# Nanobody design against a CYTH domain-containing protein

The target was a CYTH domain-containing protein from Rhodospirillales.

Target sequence: MSFEIERRFLVCQDVHRLCVDGDRILQGYFSFDGQSKIRIRTRGDEAFLTIKGPRHGVTRTEYERNIPVPLAAAMLSRLPWNRLIQKTRYIIPHDGMDWEIDVFEGLNAGLIIAEIELAHAEQEITLPPWIGREVTYDDRYGNSNLSVDPISAWVRAA

Starting nanobody, numbered sequentially along the chain: QVQLQESGGGLVQAGDSLRLSCAASGRIVRVILMGWFRQAPGKEREFVAASVSFNLYADSVKGRFTISRNNAKNTVYLQMNSLKPEDTAVYYCVAVLIIREEDTGREVLQEYWGQGTQVTVSS

A model of the two together, with the target as the first chain:
Amino acid sequence: MSFEIERRFLVCQDVHRLCVDGDRILQGYFSFDGQSKIRIRTRGDEAFLTIKGPRHGVTRTEYERNIPVPLAAAMLSRLPWNRLIQKTRYIIPHDGMDWEIDVFEGLNAGLIIAEIELAHAEQEITLPPWIGREVTYDDRYGNSNLSVDPISAWVRAA
Amino acid sequence: QVQLQESGGGLVQAGDSLRLSCAASGRIVRVILMGWFRQAPGKEREFVAASVSFNLYADSVKGRFTISRNNAKNTVYLQMNSLKPEDTAVYYCVAVLIIREEDTGREVLQEYWGQGTQVTVSS
């Protein structure tokens, strides 16, 4: 068992010049026991199974393990395409820290989210100039929620 | 110290059935997934079936193979019906488990494989 501490932000400026050599990610979510979720993710030539517990502030209990790619593919095939998250993840260094920039595709196209992993919840960070509004606590931007309520549906509700 | 014990392999004729079983033993906190892969001579190891909260099957075995799990015994079964010569392979049990490490007491997610059991289907 490990804990993940991270903050999430919208990207408000064009960062495409900084986005080089990204990893293609395909992932989906399964309810496991009513309180935990299983995430299946492929990233490049690897696949991962993650058990995500409930979020407490910026922290979340998490178990993760590499799994065979054919097993991940079989699990993801149980989900319709409109429940899959498709994105490319880039690593952009800034002021001694590595930022993860996720450029979403498909039903979430147009969304770009920046994430930074922290050593502890109180860690101060220098925000890059392309960072917009913080969405750490906005559950709508969680990948599991985006897999069932994508941003394309938010616009259509108007 | 987790061990997977496979059983049920053998030599059968096309059209016959076999039932494989695989029991996980050790300091297991929770079974996340148990399943089966197979490897024919000269081929890559390939996915066959898995049980999570639901059952998954490779296309080549759908309708013929059934996976089931006994959670009280940490055991997975593969009922293999209508066997074909192309089902001939070594069948490996796989398990993804949450275990408690003896030295640290920490819970960690780990992947385990059995030693394999031979299934041979003659025409």

Every structure and binding outcome described here was predicted by computation, not measured.

## 1. Val108→Ile and Leu109→Asn

With Val108→Ile and Leu109→Asn in the binder's CDR3, predicted affinity fell sharply, and no reliable complex emerged. Val108 had only grazed the target's Tyr63, whereas Leu109 had lain against target strand residues Tyr63, Glu64 and Arg65. Making that leucine polar was the likelier cause, though the mutations were not tested separately. The starting design remained the running best.

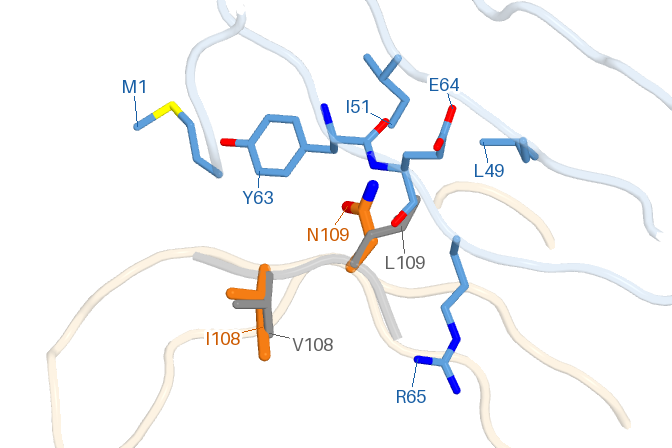
Leu109→Asn and Val108→Ile, laid onto the earlier pose near target Ile51, Tyr63, Glu64 and Arg65, with old side chains gray, new ones orange and target residues blue. The close-ups each come from a single predicted structure, whose polar contacts are dashed; the description keeps to bonds found in a majority of the models.

## 2. Val96→Ile

The CDR3 mutation Val96→Ile reduced predicted binding. Valine had brushed the target's Ile67; isoleucine rested against target Leu49 instead, and the binder's Leu109 gained a backbone hydrogen bond to target Arg65. These contacts did not explain the decline. The mutation was dropped.

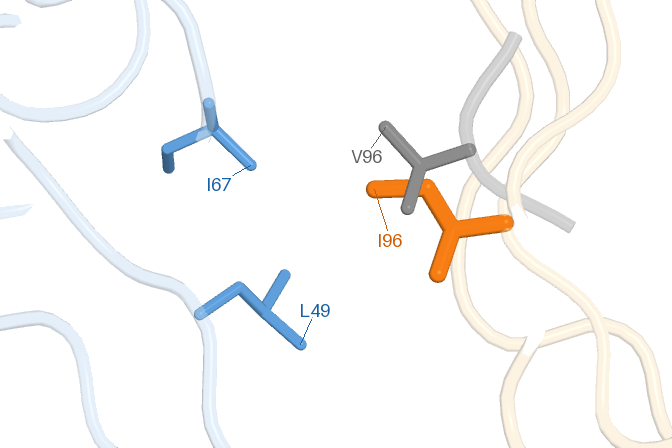
Val96→Ile beside target Leu49 and Ile67.

## 3. Ser53→Thr, Asn55→Lys, Glu107→Asp and Gln110→Glu

This candidate combined Ser53→Thr and Asn55→Lys in CDR2 with Glu107→Asp and Gln110→Glu in CDR3, and predicted affinity rose. Thr53 packed against the target's Phe32, where serine had only skimmed target Ser31. Lys55 made a backbone hydrogen bond to target Arg78, which asparagine had hardly reached. The shorter Asp107 stayed against target Tyr63 but lost glutamate's hydrogen bond to it.

At binder position 110, a hydrogen bond to target Arg65 became a salt bridge. That charge pairing and threonine's extra methyl group were both plausible benefits, but no single mutation could be credited. All four were carried into the new running best.

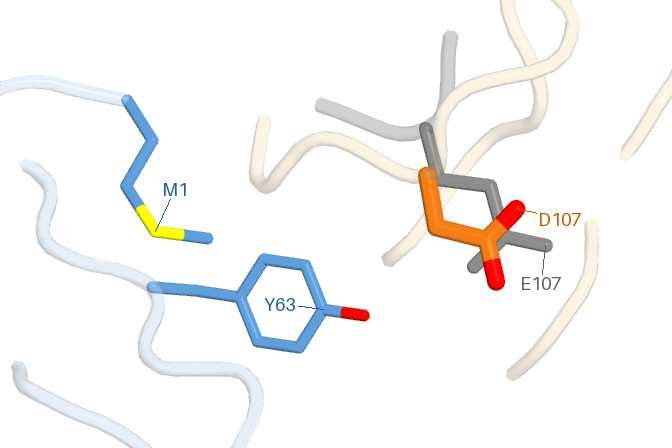
Glu107→Asp with target Met1 and Tyr63.

## 4. Val96→Ile

On the updated background, Val96→Ile left predicted binding essentially unchanged. Valine had no stable contact with the target here, while isoleucine reached target Ile67, and the binder's Phe54 picked up target Met75. The added hydrophobic contact brought no evident benefit, and the mutation was not kept.

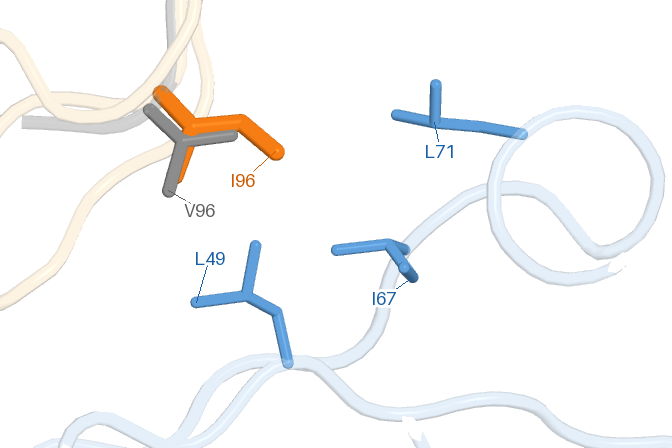
Val96→Ile among target Leu49, Ile67 and Leu71.

## 5. Ile32→Arg

Predicted affinity dropped steeply with Ile32→Arg in CDR1, and the candidate could not be placed on the target with confidence. Isoleucine had nestled against the target's Phe32, Leu49 and Ile51. This nonpolar patch probably could not accommodate a long, charged side chain that is costly to remove from water. Ile32 stayed.

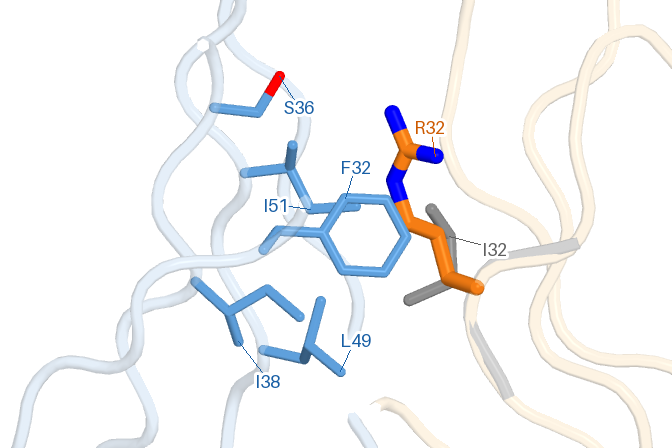
Ile32→Arg, laid onto the earlier pose near target Phe32, Ile38, Leu49 and Ile51.

## 6. Leu109→Gly

Leu109→Gly greatly reduced predicted binding, leaving no dependable pose. In the running best, this CDR3 leucine covered the target's Ile51 as well as Tyr63, Glu64 and Arg65. Glycine removed the side chain and may also have loosened the loop. Like the first candidate, this suggested a need for nonpolar bulk here, and leucine was retained.

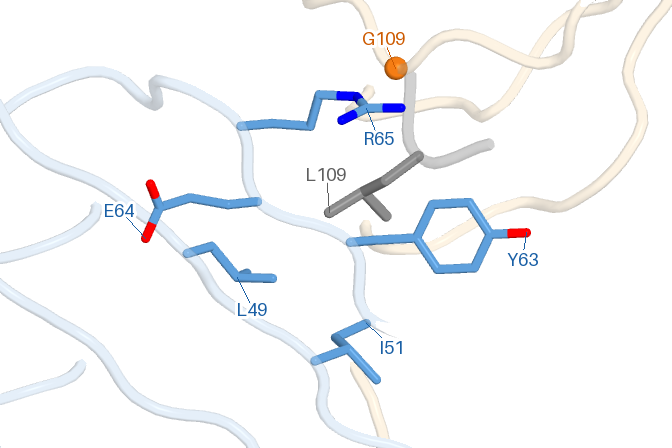
Leu109→Gly near target Ile51, Tyr63, Glu64 and Arg65.

## 7. Ile32→Thr

The mutation Ile32→Thr caused a large fall in predicted affinity, with no trustworthy binding arrangement. Threonine is branched like isoleucine, but it is smaller and carries a hydroxyl, presumably a poor match for the target's Phe32, Leu49 and Ile51. Even an uncharged polar residue had fared badly here, so the running best stood.

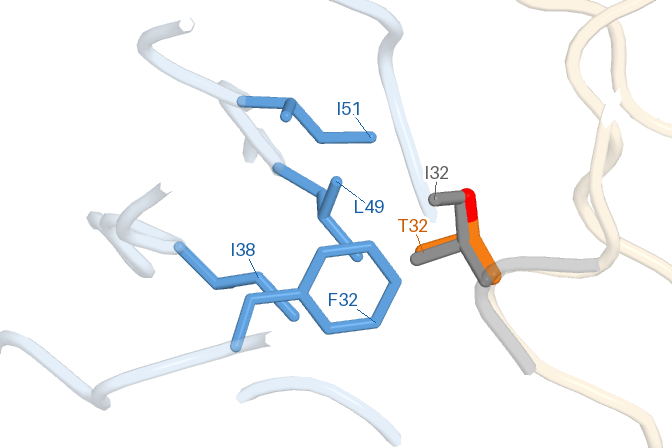
Ile32→Thr near target Phe32, Ile38, Leu49 and Ile51.

## 8. Phe54→Leu

After Phe54→Leu in CDR2, predicted binding was strongly reduced. Leucine still met the target's Phe30 and Arg78, as phenylalanine had, so the contact partners alone did not account for the loss. A flat aromatic ring may fit against another ring and an arginine in a way that leucine cannot. Phe54 was kept.

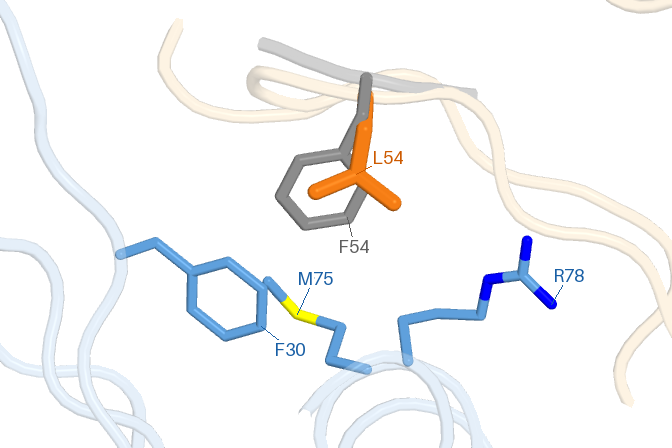
Phe54→Leu with target Phe30, Met75 and Arg78.

## 9. Ile32→Val, Thr53→Arg, Phe54→Tyr and Lys55→Asp

Ile32→Val in CDR1, together with Thr53→Arg, Phe54→Tyr and Lys55→Asp in CDR2, lowered predicted affinity substantially. Val32 kept isoleucine's partners and added target Ile38, while Arg53 lay against target Ser31 and Phe32. However, Tyr54 and Asp55 had no lasting contact with the target, giving up the earlier interactions with its Phe30 and Arg78.

Neighboring contacts shifted too. The binder's Leu33 moved from target Leu71 to Met75, its Phe47 lost Leu71, and its Val52 lost Met75. Binder Leu56 gained target Phe30, and binder Tyr57 gained a backbone hydrogen bond to target Arg78. CDR2 appeared to have settled less favorably on the target's helix, though no one mutation could be blamed. None was adopted.

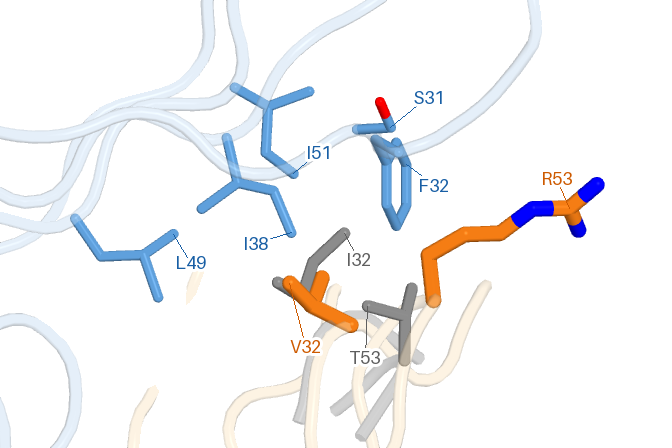
Ile32→Val and Thr53→Arg with target Ser31, Phe32, Ile38, Leu49 and Ile51.

## 10. Ala50→Ser and Glu110→Thr

Pairing Ala50→Ser in CDR2 with Glu110→Thr in CDR3 cut predicted affinity severely and gave no convincing complex. Ala50 had sat at the fringe of the target's Leu71, and Glu110 had formed the salt bridge to target Arg65. Losing that charge pair, placing a hydroxyl near the leucine, or both could have been responsible. Both mutations were discarded.

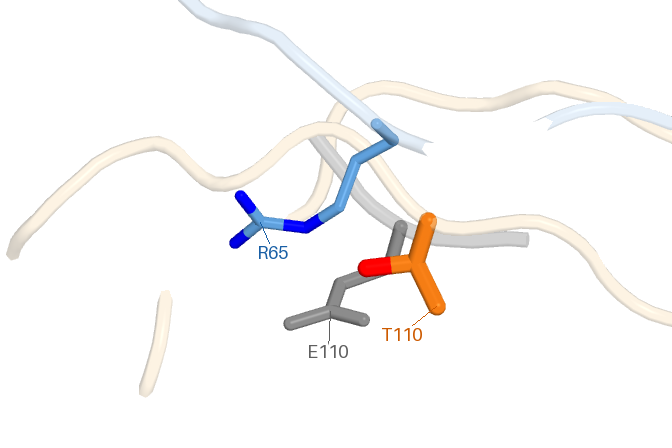
Glu110→Thr beside target Arg65.

## 11. Ile32→Pro, Leu33→Val, Val52→Ile and Leu109→Glu

This candidate carried Ile32→Pro, Leu33→Val, Val52→Ile and Leu109→Glu, and predicted binding was heavily reduced, with no credible pose. The binder's Leu33 and Val52 had rested on target helix residues Leu71 and Met75, respectively. Proline and glutamate replaced two hydrophobic residues already shown to be sensitive, making them the likelier causes, although the effects could not be separated. The running best was unchanged.

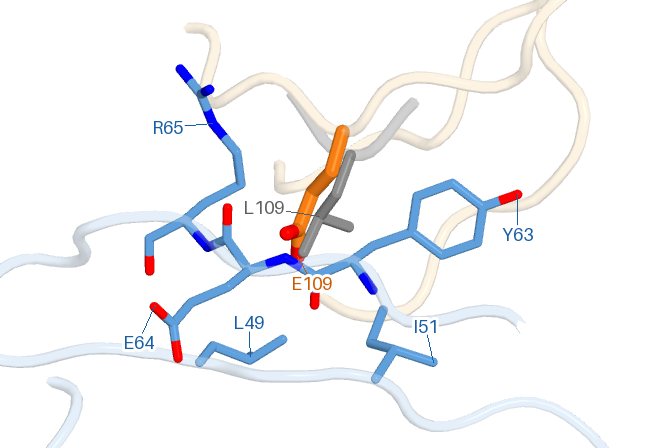
Leu109→Glu near target Ile51, Tyr63, Glu64 and Arg65.

## 12. Thr53→Trp and Val108→Phe

Predicted affinity fell markedly when Thr53→Trp was combined with Val108→Phe. Tryptophan extended threonine's contact with target Phe32 to include Phe30 and Ile38, but the binder's Ile32 lost target Leu49. Phe108, like valine, only grazed target Tyr63. The bulky indole may have pushed Ile32 out of place, though an effect of Phe108 could not be excluded. Neither was kept.

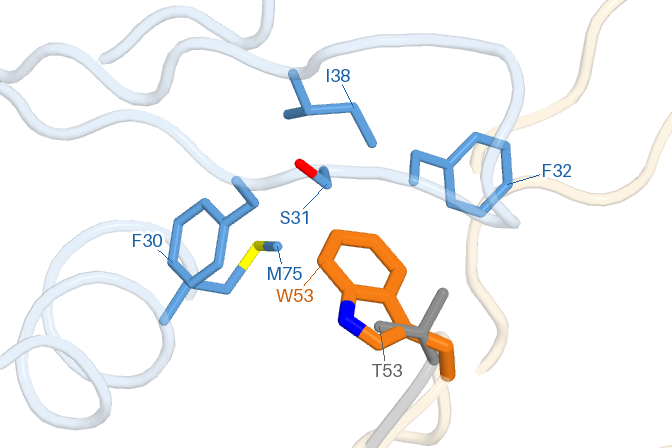
Thr53→Trp with target Phe30, Ser31, Phe32, Ile38 and Met75.

## 13. Val96→Ile and Asp107→Arg

Val96→Ile and Asp107→Arg together improved predicted binding. Ile96 again reached the target's Ile67. Arg107 remained against target Tyr63 and added a backbone-to-backbone hydrogen bond with target Met1. Elsewhere, the binder's Glu111 gained a salt bridge to target Arg65, while its framework Trp113 lost target Pro68.

Because Val96→Ile alone had been neutral on this background, the gain probably came from arginine, by itself or in concert with isoleucine. Its long side chain may suit the tyrosine ring better than aspartate does. Both mutations entered the running best.

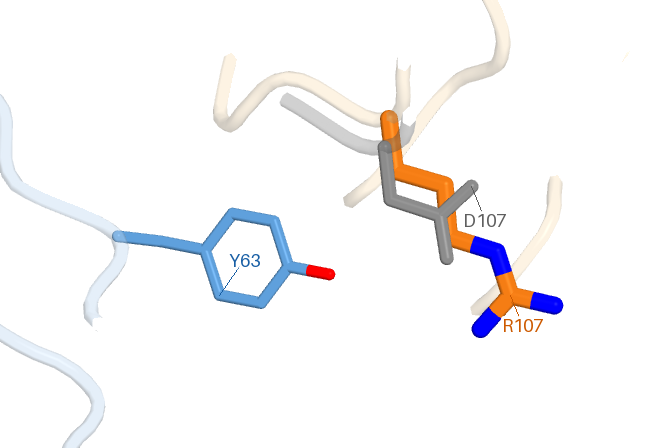
Asp107→Arg beside target Tyr63.

## 14. Phe54→Thr and Arg107→Lys

With Phe54→Thr and Arg107→Lys, predicted affinity fell. Lysine preserved arginine's contacts with target Met1 and Tyr63, but threonine let go of target Phe30 and Arg78. The binder also lost Lys55's backbone hydrogen bond to target Arg78, Leu56's contact with target Ala74, and Arg30's packing against target Asp33. This pattern pointed toward removal of the ring, without proving it. Neither mutation was carried forward.

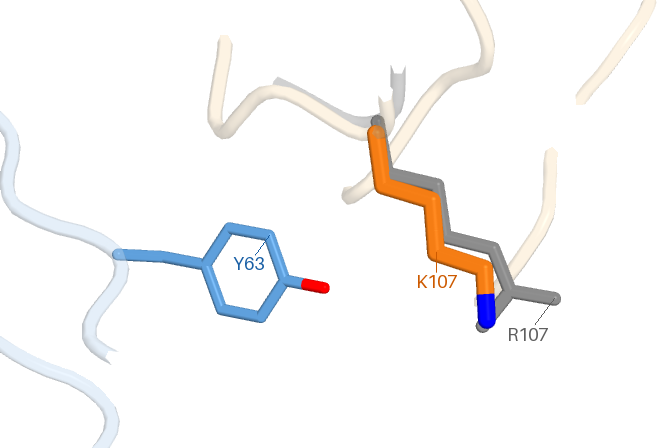
Arg107→Lys beside target Tyr63.

## 15. Glu111→Leu

The CDR3 mutation Glu111→Leu raised predicted affinity. Glutamate had lain against the target's Arg65 and formed a salt bridge with it; leucine settled on target Ile67 instead. The binder's Trp113 regained target Pro68, while its Ile96 lost Ile67. With binder Glu110 still paired to Arg65, covering the nonpolar loop was apparently worth more than another salt bridge. This candidate became the running best.

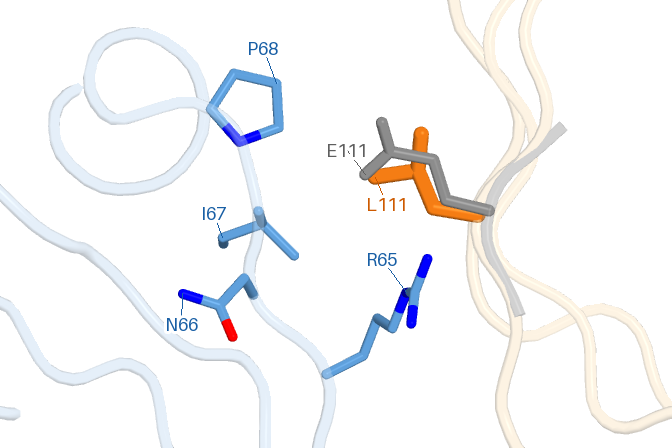
Glu111→Leu with target Arg65, Asn66, Ile67 and Pro68.

## The best design and what the target favors

The best design overall carried Ser53→Thr, Asn55→Lys, Val96→Ile, Glu107→Arg, Gln110→Glu and Glu111→Leu. Its predicted binding was greatly improved over the start, and its interface was modelled with confidence.

Final sequence: QVQLQESGGGLVQAGDSLRLSCAASGRIVRVILMGWFRQAPGKEREFVAASVTFKLYADSVKGRFTISRNNAKNTVYLQMNSLKPEDTAVYYCVAILIIREEDTGRRVLELYWGQGTQVTVSS

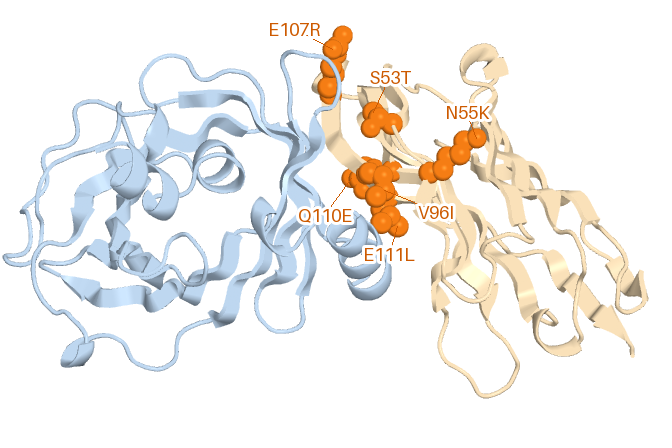
The whole final complex, with the target pale blue, the binder pale orange and side chains that differ from the start as orange spheres.

The predictions favored keeping three hydrophobic binder residues, each sensitive to a single mutation: Ile32 on target Phe32, Leu49 and Ile51; Phe54 on target Phe30 and Arg78; and Leu109 on target Ile51 and Tyr63 through Arg65. The binder's Leu33, Phe37, Phe47, Val52 and Leu56 supplied nonpolar cover for the target's helix, while its Leu111 and Trp113 covered target Ile67 and Pro68. Most of these supporting residues were never varied alone.

Around this core, the favored binder had a compact Thr53 on target Phe32, Ile98 and Arg107 against target Tyr63, and two charge pairs: binder Arg30 with target Asp33, and binder Glu110 with target Arg65.

The predictions argued against polar or charged residues at binder positions 32 and 109, glycine at 109, and replacing Phe54. Less certainly, they disfavored bulk at 53 and loss of the acid at 110. Extra contacts were not enough in themselves: the predictions favored additions that left the hydrophobic core in place.